Side-chain chemistry of a minibinder against a MarR-type helix-turn-helix protein

A helical surface that mixes nonpolar and charged side chains poses a chemical dilemma. Covering its nonpolar groups is favorable, but covering the charges beside them strips away water that a binder must somehow replace. The target here, an HTH marR-type domain-containing protein, presents such a surface to an 88-residue minibinder. All structures and binding effects described below are computed, and none has been measured.

Target sequence: MTERSTPQSLHDLAVREVLEEVRAFTDAIDRMHSDMKGDMEMNATDLAALRMLIMRESRGEVVSPHDLARHLRITTASTTKMLDRLSRAGHLDRRPHPHDGRSRVVVLTDLSRQAFFRNFGHSLAKMRAVADRYSDGELRVIGRFLEELGRAVSSDEPAASSTRRKD

Starting binder sequence: MTEEELDEILDDFEDEITDLGNDFWRAFVKGEDTEPYVEEFKRLIKYYRKYVPYMTPEQKKRFKAIYYFFKGQIYFVKDAEAARKARQ

Predicted starting complex, target first:
């Protein structure tokens, strides 16, 4: 078996390149969100709340103020101020929970959903066009990589859910 | 055609696309067939794009924004519908 030229250094270069592209993508997304904040007159937390509500509504899921506080990693007091501000601006409503009438759920208004897609729709279409150039197998690998990276940087929990476990 | 007349046409286009977007989203959330709304979008685009050659650069930018408002929703909904089926 002949020794091959520096396979570890080729792997290290590939790892460096992909992580550099993750950084570049993150910068591009931050710039897009910064532009949306200005156009929608929302701060970063407001926009993150809007994105969560869109995603949860698309899954038929209810969202409580507690869910928002936990997801956004902000205090109960900050959550209440945000919800009051966004409600006054016509972006959301608070309604009785369908199962427990003493708790509240947060729902987006048509106005807010329309504003979100008015500002984000072009970017969604462009990103979809990029993804459509890849095979199903390639997309599964890319999706797995991004999910694992996101999980690794978001918490102290190990990346244990993958097939890499040895037991 | 005057710039003012084209602004009125763009107002009409935006109103129709906004209303269609509301109905599209409601159908999606209820689990109803969304394809009729995609077909209506295609008909509206075919109708309104005949005015595009007469538009100023700013009016063309506005037309494109209205187009992508709904097109982005289509992509989001299609992805969400696929994910919903995968969980069933």
């Amino acid at each position: 078996m002949t020794e091959r030229s520096t396979p570890q250094s080729l792997h290290d270069l590939a790892v460096r390149e992909v992580l550099e592209e993750v950084r570049a993508f993150t910068d591009a997304i931050d710039r897009m969100h910064s532009d949306m904040k200005g156009d929608m007159e929302m701060n970063a937390t407001d926009l993150a709340a809007l994105r969560m509500l869109i995603m949860r509504e698309s899954r038929g899921e209810v969202v409580s103020p507690h869910d928002l506080a936990r997801h956004l990693r902000i205090t109960t007091a900050s959550t209440t101020k945000m919800l009051d501000r966004l409600s006054r601006a016509g972006h959301l409503d608070r309604r009785p929970h369908p199962h427990d009438g003493r708790s509240r759920v947060v729902v987006l208004t048509d106005l807010s959903r329309q504003a979100f897609f008015r500002n984000f729709g072009h970017s969604l279409a462009k990103m979809r066009a990029v993804a459509d150039r890849y095979s199903d197998g390639e997309l599964r690998v890319i999706g797995r990589f991004l999910e694992e990276l996101g999980r690794a940087v978001s918490s102290d929990e190990p990346a244990a859910s993958s097939t890499r476990r040895k037991d | 055609m005057t710039e003012e007349e084209l602004d009125e046409i763009l107002d009409d286009f935006e109103d129709e696309i906004t209303d269609l977007g509301n109905d599209f989203w409601r159908a999606f959330v209820k689990g109803e067939d969304t394809e009729p709304y995609v077909e209506e979008f295609k008909r509206l685009i075919k109708y309104y794009r005949k005015y595009v050659p007469y538009m100023t650069p700013e009016q063309k930018k506005r037309f494109k924004a209205i187009y992508y408002f709904f097109k982005g929703q289509i992509y989001f909904v299609k992805d969400a519908e696929a994910a919903r089926k995968a969980r069933q």

The site comprises two helical stretches of the target, one around Ile54, Met55, Glu57 and Ser58, the other running from Asp110 past Phe117 to Arg128. The binder meets them with its first and third helices. Each mutant carries one or two swaps in the binder and is compared with the reference, the best design so far, which is initially the starting sequence.

Under p.Trp25Tyr + p.Phe76Tyr, predicted affinity moves downward. In the first helix, Tyr25 loses the tryptophan's hydrogen bond to target Glu57 and its contact with target Phe117. In the third, Phe76 lies against target Ile54, Met55, Ser58 and Phe117, whereas Tyr76 gives up packing with Met55 and hydrogen-bonds to Ser58 and the backbone of Ile54 and Met55. Binder Asn22 also loses its bond to target Arg113. The new bonds apparently do not repay these losses.

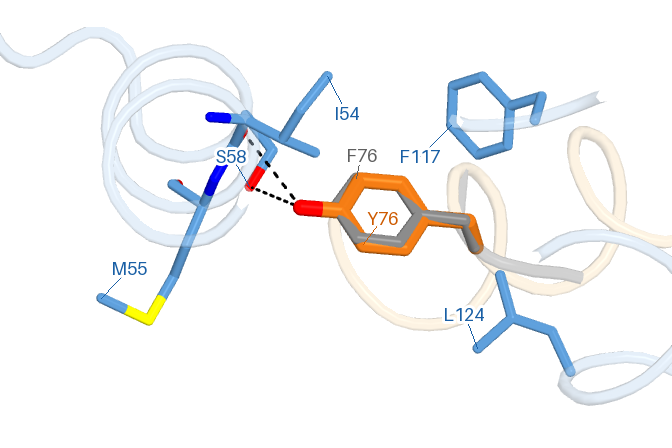
The p.Phe76Tyr swap near target Ile54, Met55, Ser58 and Phe117, with the old side chain gray, the new one orange and target residues blue. These views use one predicted model apiece and draw its polar contacts as dashes; the description keeps to bonds found in a majority of the models.

When p.Trp25Tyr + p.Tyr68Gln is introduced into the reference, modelled binding is weakened. Tyr25 this time preserves the tryptophan's contacts, although binder Asn22 again parts from target Arg113. In the third helix, Tyr68 spans target His122 and Ala125, while Gln68 reaches only the histidine. Losing that broad aromatic face is a plausible cost, though the swaps cannot be separated.

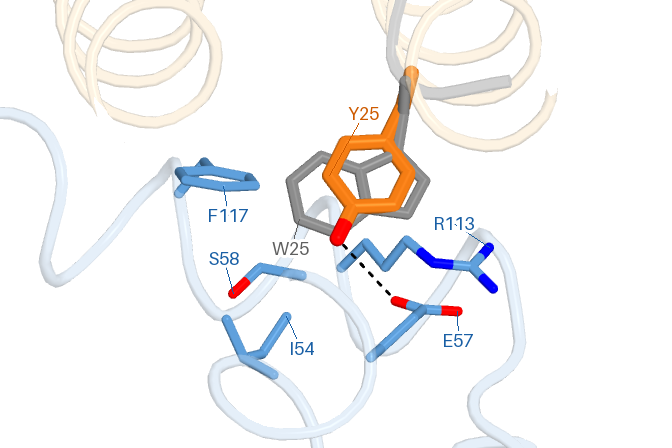
The p.Trp25Tyr swap beside target Glu57, Arg113 and Phe117.

The swap p.Gln73Met is predicted to make the binder stickier toward the target. Gln73, in the third helix, touches target Phe117 and hydrogen-bonds to target Arg113. Methionine keeps only the Phe117 contact, and binder Asn22 also lets go of Arg113. A flexible, nonpolar thioether probably suits the aromatic ring better than an amide that is costly to dehydrate. This mutant becomes the reference, and Met73 is carried forward.

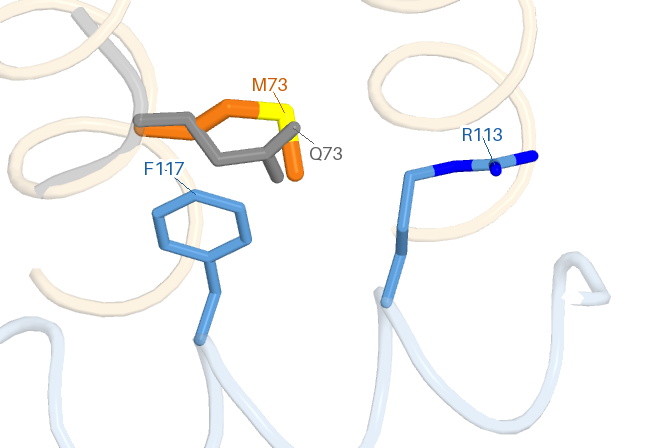
The p.Gln73Met swap beside target Arg113 and Phe117.

With p.Phe76Tyr + p.Arg84Tyr, computed affinity falls. Tyr76 retains target Ile54 and Phe117 but loses Met55 and Ser58, here without forming hydrogen bonds. Further along the third helix, Arg84 donates a hydrogen bond to the backbone of target Ser58, whereas Tyr84 finds no lasting partner. Either loss could matter, and a new contact between binder Trp25 and target Ser58 does not compensate.

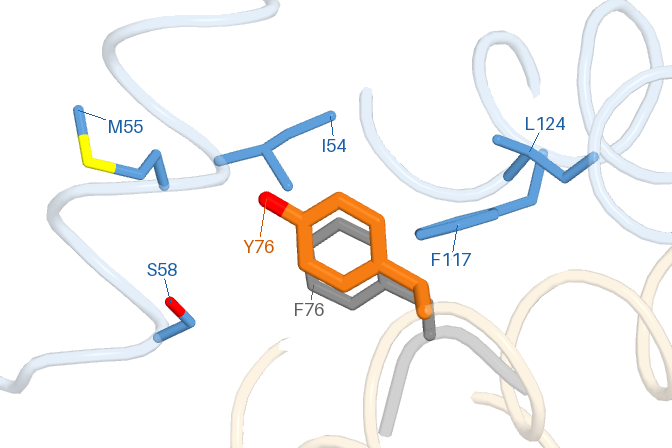
The p.Phe76Tyr swap among target Ile54, Met55, Ser58 and Phe117.

Introducing p.Phe69Leu + p.Gly72Pro weakens predicted binding. Phe69, in the third helix, covers target Gln114, Phe117 and Arg118, of which leucine keeps only Arg118. Gly72 skims target Phe117, Gly121 and Leu124, while Pro72 presses against Gly121. Reduced coverage may be responsible, as may proline, which lacks the amide hydrogen needed to continue a helix's backbone bonding.

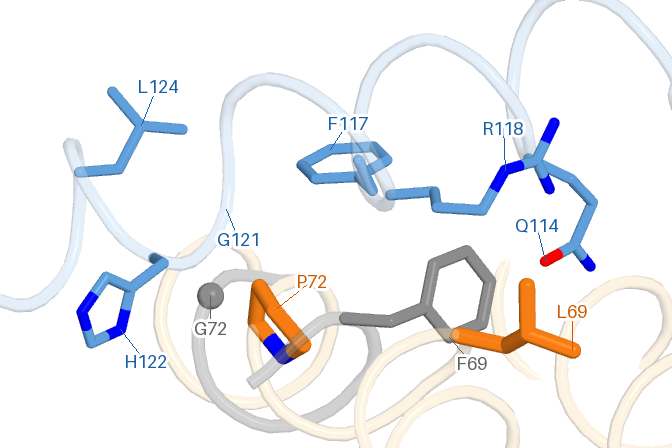
The p.Phe69Leu + p.Gly72Pro swaps facing target Gln114, Phe117, Arg118 and Gly121.

The pair p.Tyr68Trp + p.Arg84Tyr leaves the binder less sticky in the model. Trp68 meets the same target residues as tyrosine, His122 and Ala125, so the larger ring gains no new partner. Tyr84 again fails to replace the arginine's bond to the backbone of target Ser58. That is the visible loss, although the tryptophan may also contribute.

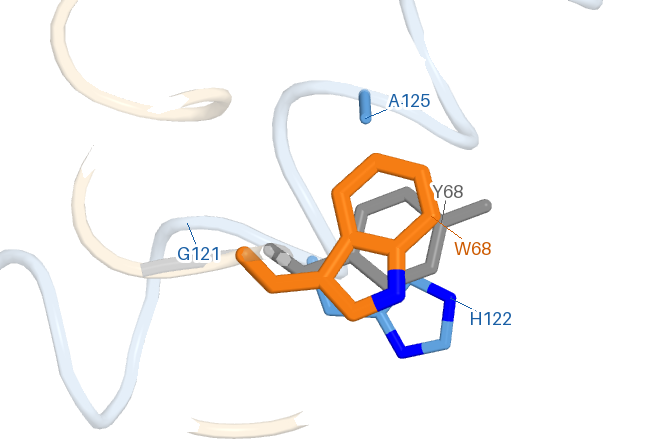
The p.Tyr68Trp swap near target Gly121, His122 and Ala125.

Under p.Val29His, expected affinity declines. Both valine and histidine, at this position in the first helix, rest against target Glu57, so the contacts do not explain the result. One possibility is that the polar imidazole sheds water without gaining a hydrogen bond in return.

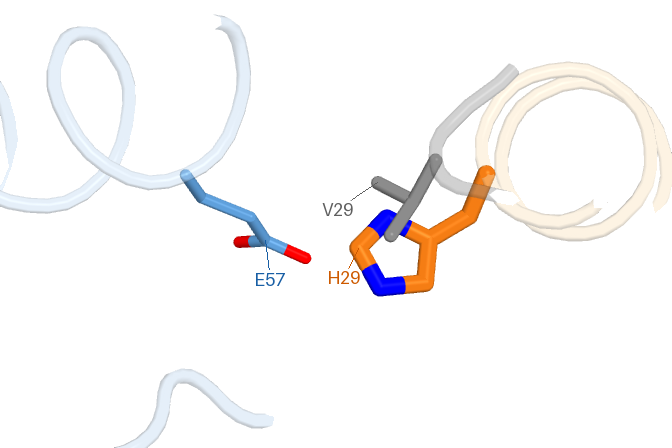
The p.Val29His swap beside target Glu57.

When the reference receives p.Asn22Gln + p.Tyr68Gly, predicted binding is weakened. Asn22, in the first helix, touches target Asp110 and hydrogen-bonds to target Gln114, and the longer glutamine loses that bond. Gly68 merely grazes target Gly121 and His122, giving up the ring's coverage of His122 and Ala125. Both losses are credible causes, and glycine may also loosen the helix.

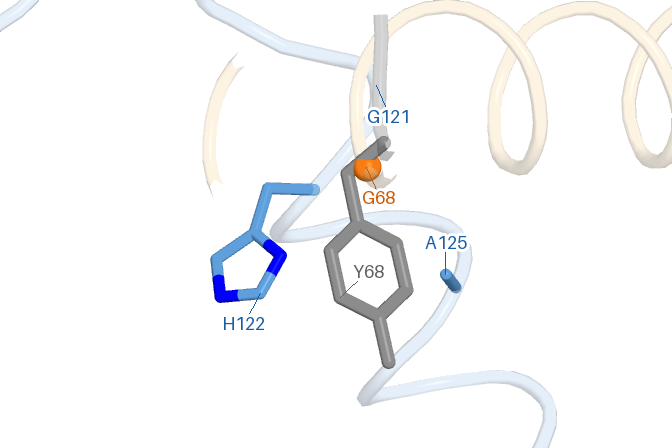
The p.Tyr68Gly swap opposite target Gly121, His122 and Ala125.

The swap p.Met73Lys is predicted to render the binder far less sticky. Methionine lies against target Phe117, but with lysine the complex cannot be modelled reliably, so its contacts are unknown. A positive charge would presumably be costly to bury beside that ring and close to target Arg113. The order of methionine, then glutamine, then lysine fits a preference for nonpolar character.

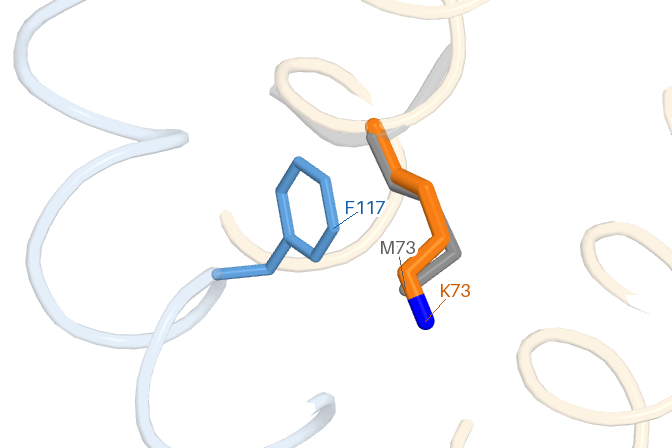
The p.Met73Lys swap with target Phe117.

With p.Phe28Leu + p.Lys64Ser, modelled affinity moves downward. Leu28, in the first helix, still touches target Ser58, and Ser64, in the third, brushes target His122 as lightly as lysine does. Binder Trp25 even gains contact with target Ile54 and Ser58. These contacts leave the decline unexplained.

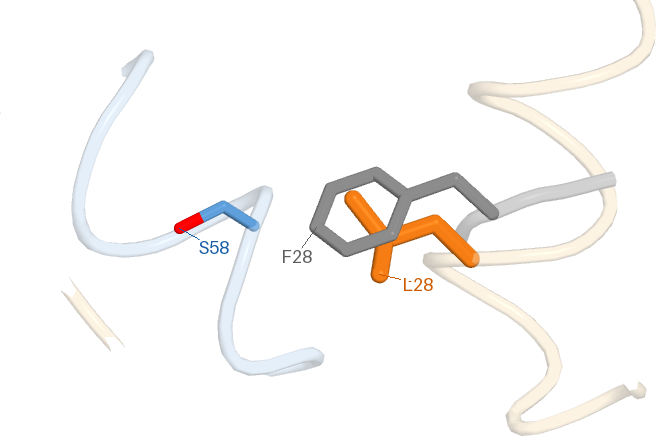
The p.Phe28Leu swap beside target Ser58.

Once p.Arg84Val is introduced, computed binding is weaker. The short, nonpolar valine cannot reproduce the arginine's hydrogen bond to the backbone of target Ser58, and binder Asn22 loses contact with target Asp110. This single swap suggests that Arg84 is useful in its own right, consistent with both mutants carrying Tyr84.

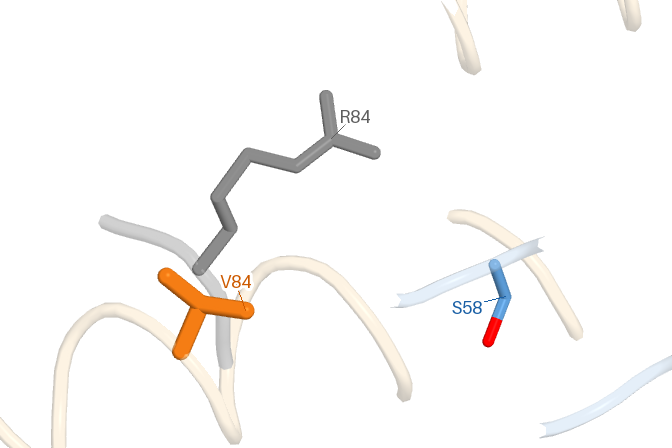
The p.Arg84Val swap near target Ser58.

The swap p.Glu14Asp makes the binder about as sticky as before in the prediction. Glu14, in the first helix, has only marginal contact with target Arg118, while aspartate forms a salt bridge to it. An ion pair at the rim of an interface competes with water, which may explain the absence of a clear gain. The reference keeps Glu14.

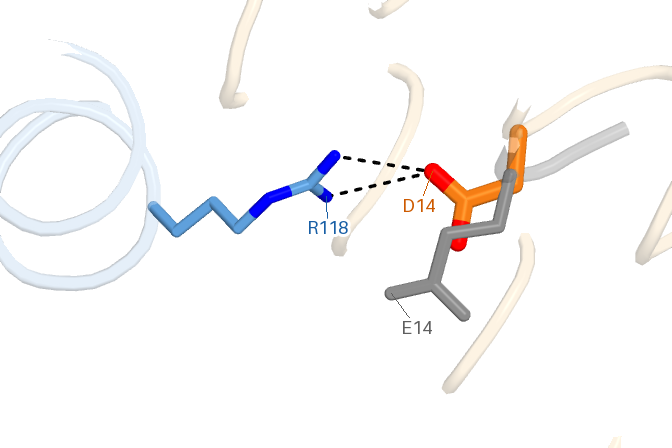
The p.Glu14Asp swap beside target Arg118.

Under p.Arg26Ile, predicted affinity drops sharply. Arg26, in the first helix, forms a salt bridge with target Asp110, and the isoleucine mutant yields no trustworthy binding arrangement. Isoleucine cannot pair with a carboxylate, so the result suggests that this bridge helps hold the binder in position.

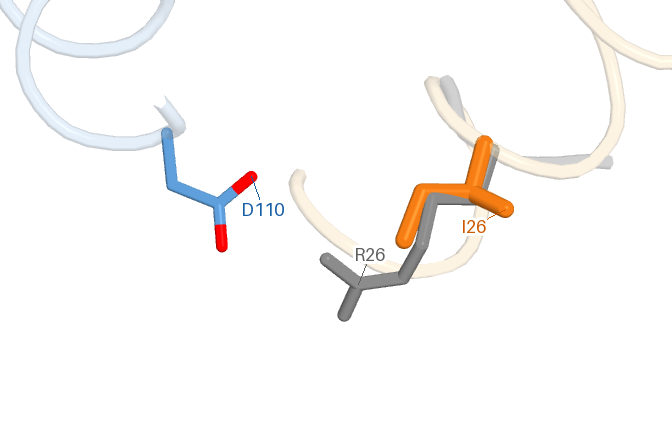
The p.Arg26Ile swap near target Asp110, with the mutant laid onto the pose of the earlier design.

When p.Lys64Arg + p.Gly72Pro enters the reference, modelled binding is weakened. Arg64 loses the lysine's faint contact with target His122, Pro72 again meets target Gly121, and binder Thr18 separates from target Gln114. Both mutants containing Pro72 fare worse, which is consistent with a disturbed third helix, although proline is never tested alone.

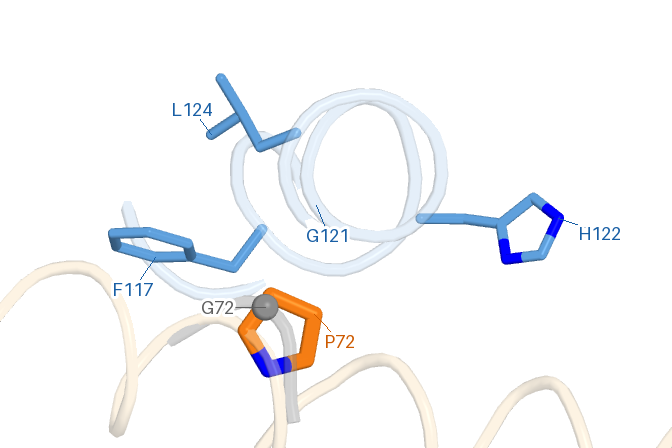
The p.Gly72Pro swap facing target Phe117, Gly121, His122 and Leu124.

The pair p.Tyr68Trp + p.Phe76Leu is expected to render the binder far less sticky. Trp68 retains target His122 and Ala125, while Leu76 holds target Met55 and Phe117 but no longer reaches Ile54 or Ser58. The earlier Trp68 mutant suffers less, so suspicion falls on leucine underfilling the space between the target's helices, though this pair cannot prove it.

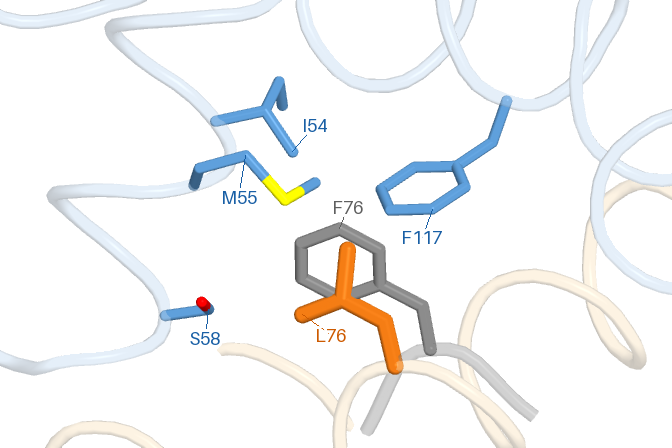
The p.Phe76Leu swap among target Ile54, Met55, Ser58 and Phe117.

With p.Val29Arg, computed affinity moves downward. Arginine keeps the valine's contact with target Glu57 and adds a salt bridge to it. Dehydrating and immobilizing this long, charged side chain may cost more than the bridge returns. As with histidine, a polar residue seems a poor substitute here, even opposite an acid.

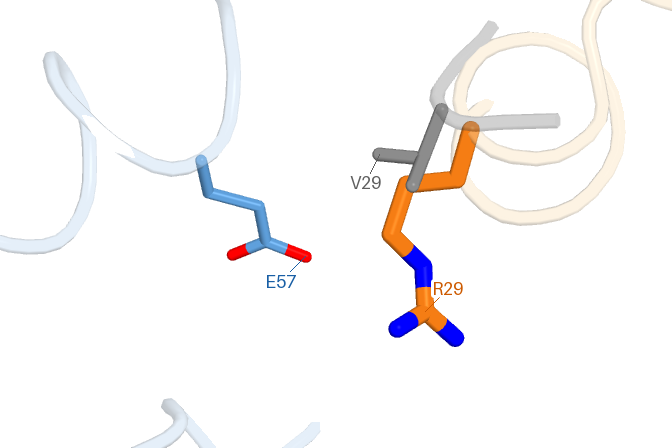
The p.Val29Arg swap beside target Glu57.

Introducing p.Phe28Tyr weakens predicted binding. The ring stays against target Ser58, and its new hydroxyl hydrogen-bonds to that residue's backbone. The contacts alone do not account for the decline, but the bond may fail to offset the water that the hydroxyl gives up.

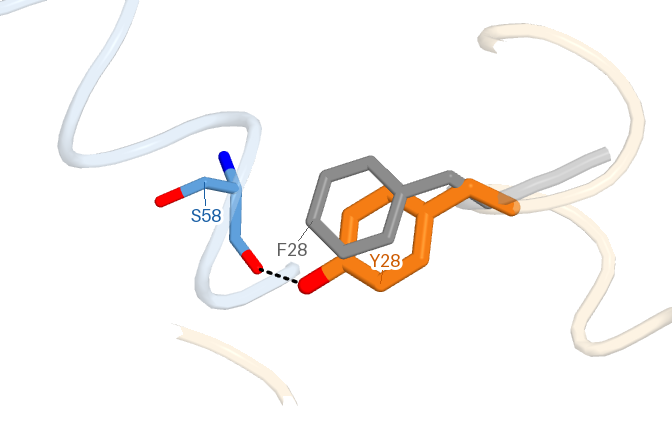
The p.Phe28Tyr swap beside target Ser58.

The pair p.Trp25Tyr + p.Val29Leu makes the binder stickier in the model. Tyr25 keeps target Arg113 and Phe117 but surrenders both the hydrogen bond and the packing with Glu57, which Leu29 continues to touch. One helical turn apart, a smaller ring and a longer aliphatic side chain may fit well together. Tyr25 also occurs in two weaker mutants and Leu29 is never tested alone, so the credit belongs to the pair, and both swaps are retained.

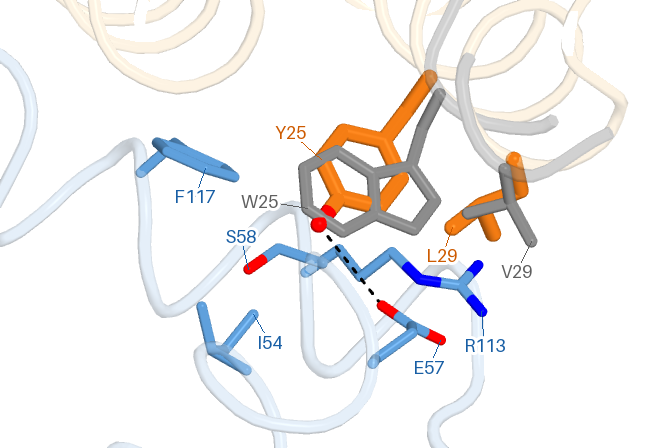
The p.Trp25Tyr + p.Val29Leu swaps near target Glu57, Arg113 and Phe117.

This last mutant is the best design overall. It differs from the start by p.Trp25Tyr + p.Val29Leu + p.Gln73Met, is predicted to bind far better, and has a confidently modelled interface.

Final binder sequence: MTEEELDEILDDFEDEITDLGNDFYRAFLKGEDTEPYVEEFKRLIKYYRKYVPYMTPEQKKRFKAIYYFFKGMIYFVKDAEAARKARQ

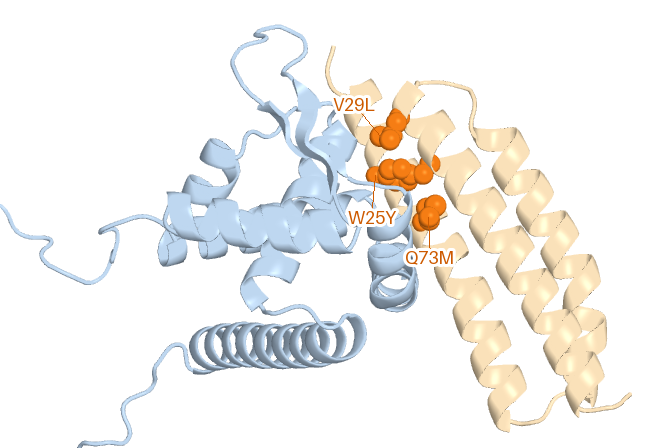
The whole final complex, with the target pale blue, the binder pale orange and the side chains that differ from the start as orange spheres.

The predictions favor a largely nonpolar center around target Phe117, formed by the binder's Tyr25, Phe69, Met73 and Phe76. Position 73 does best with methionine, and position 76 appears to want a full phenyl ring that reaches target Ile54 and Met55. Nearby, the models prefer binder Phe28 against target Ser58, and an aliphatic residue at position 29 against target Glu57, best as leucine paired with Tyr25. Binder Tyr68 is worth keeping over target His122 and Ala125, although its replacements all come with other swaps.

Around this center, the predictions favor binder Arg26 opposite target Asp110. They also support keeping Arg84, even though its bond to target Ser58 is not among the final design's contacts. Binder Thr18 and Asn22 meet target Gln114, and binder Tyr75 and Asp79 meet target Arg128, but their individual worth is untested. The models argue against lysine at binder position 73, histidine or arginine at 29, a hydroxyl at 28 and removal of the charge at 26, and more tentatively against proline at 72 or smaller side chains at 68, 69 and 76. Added hydrogen bonds and salt bridges bring no clear predicted gain in this series, which instead favors well-fitted nonpolar contact with the existing salt bridges preserved.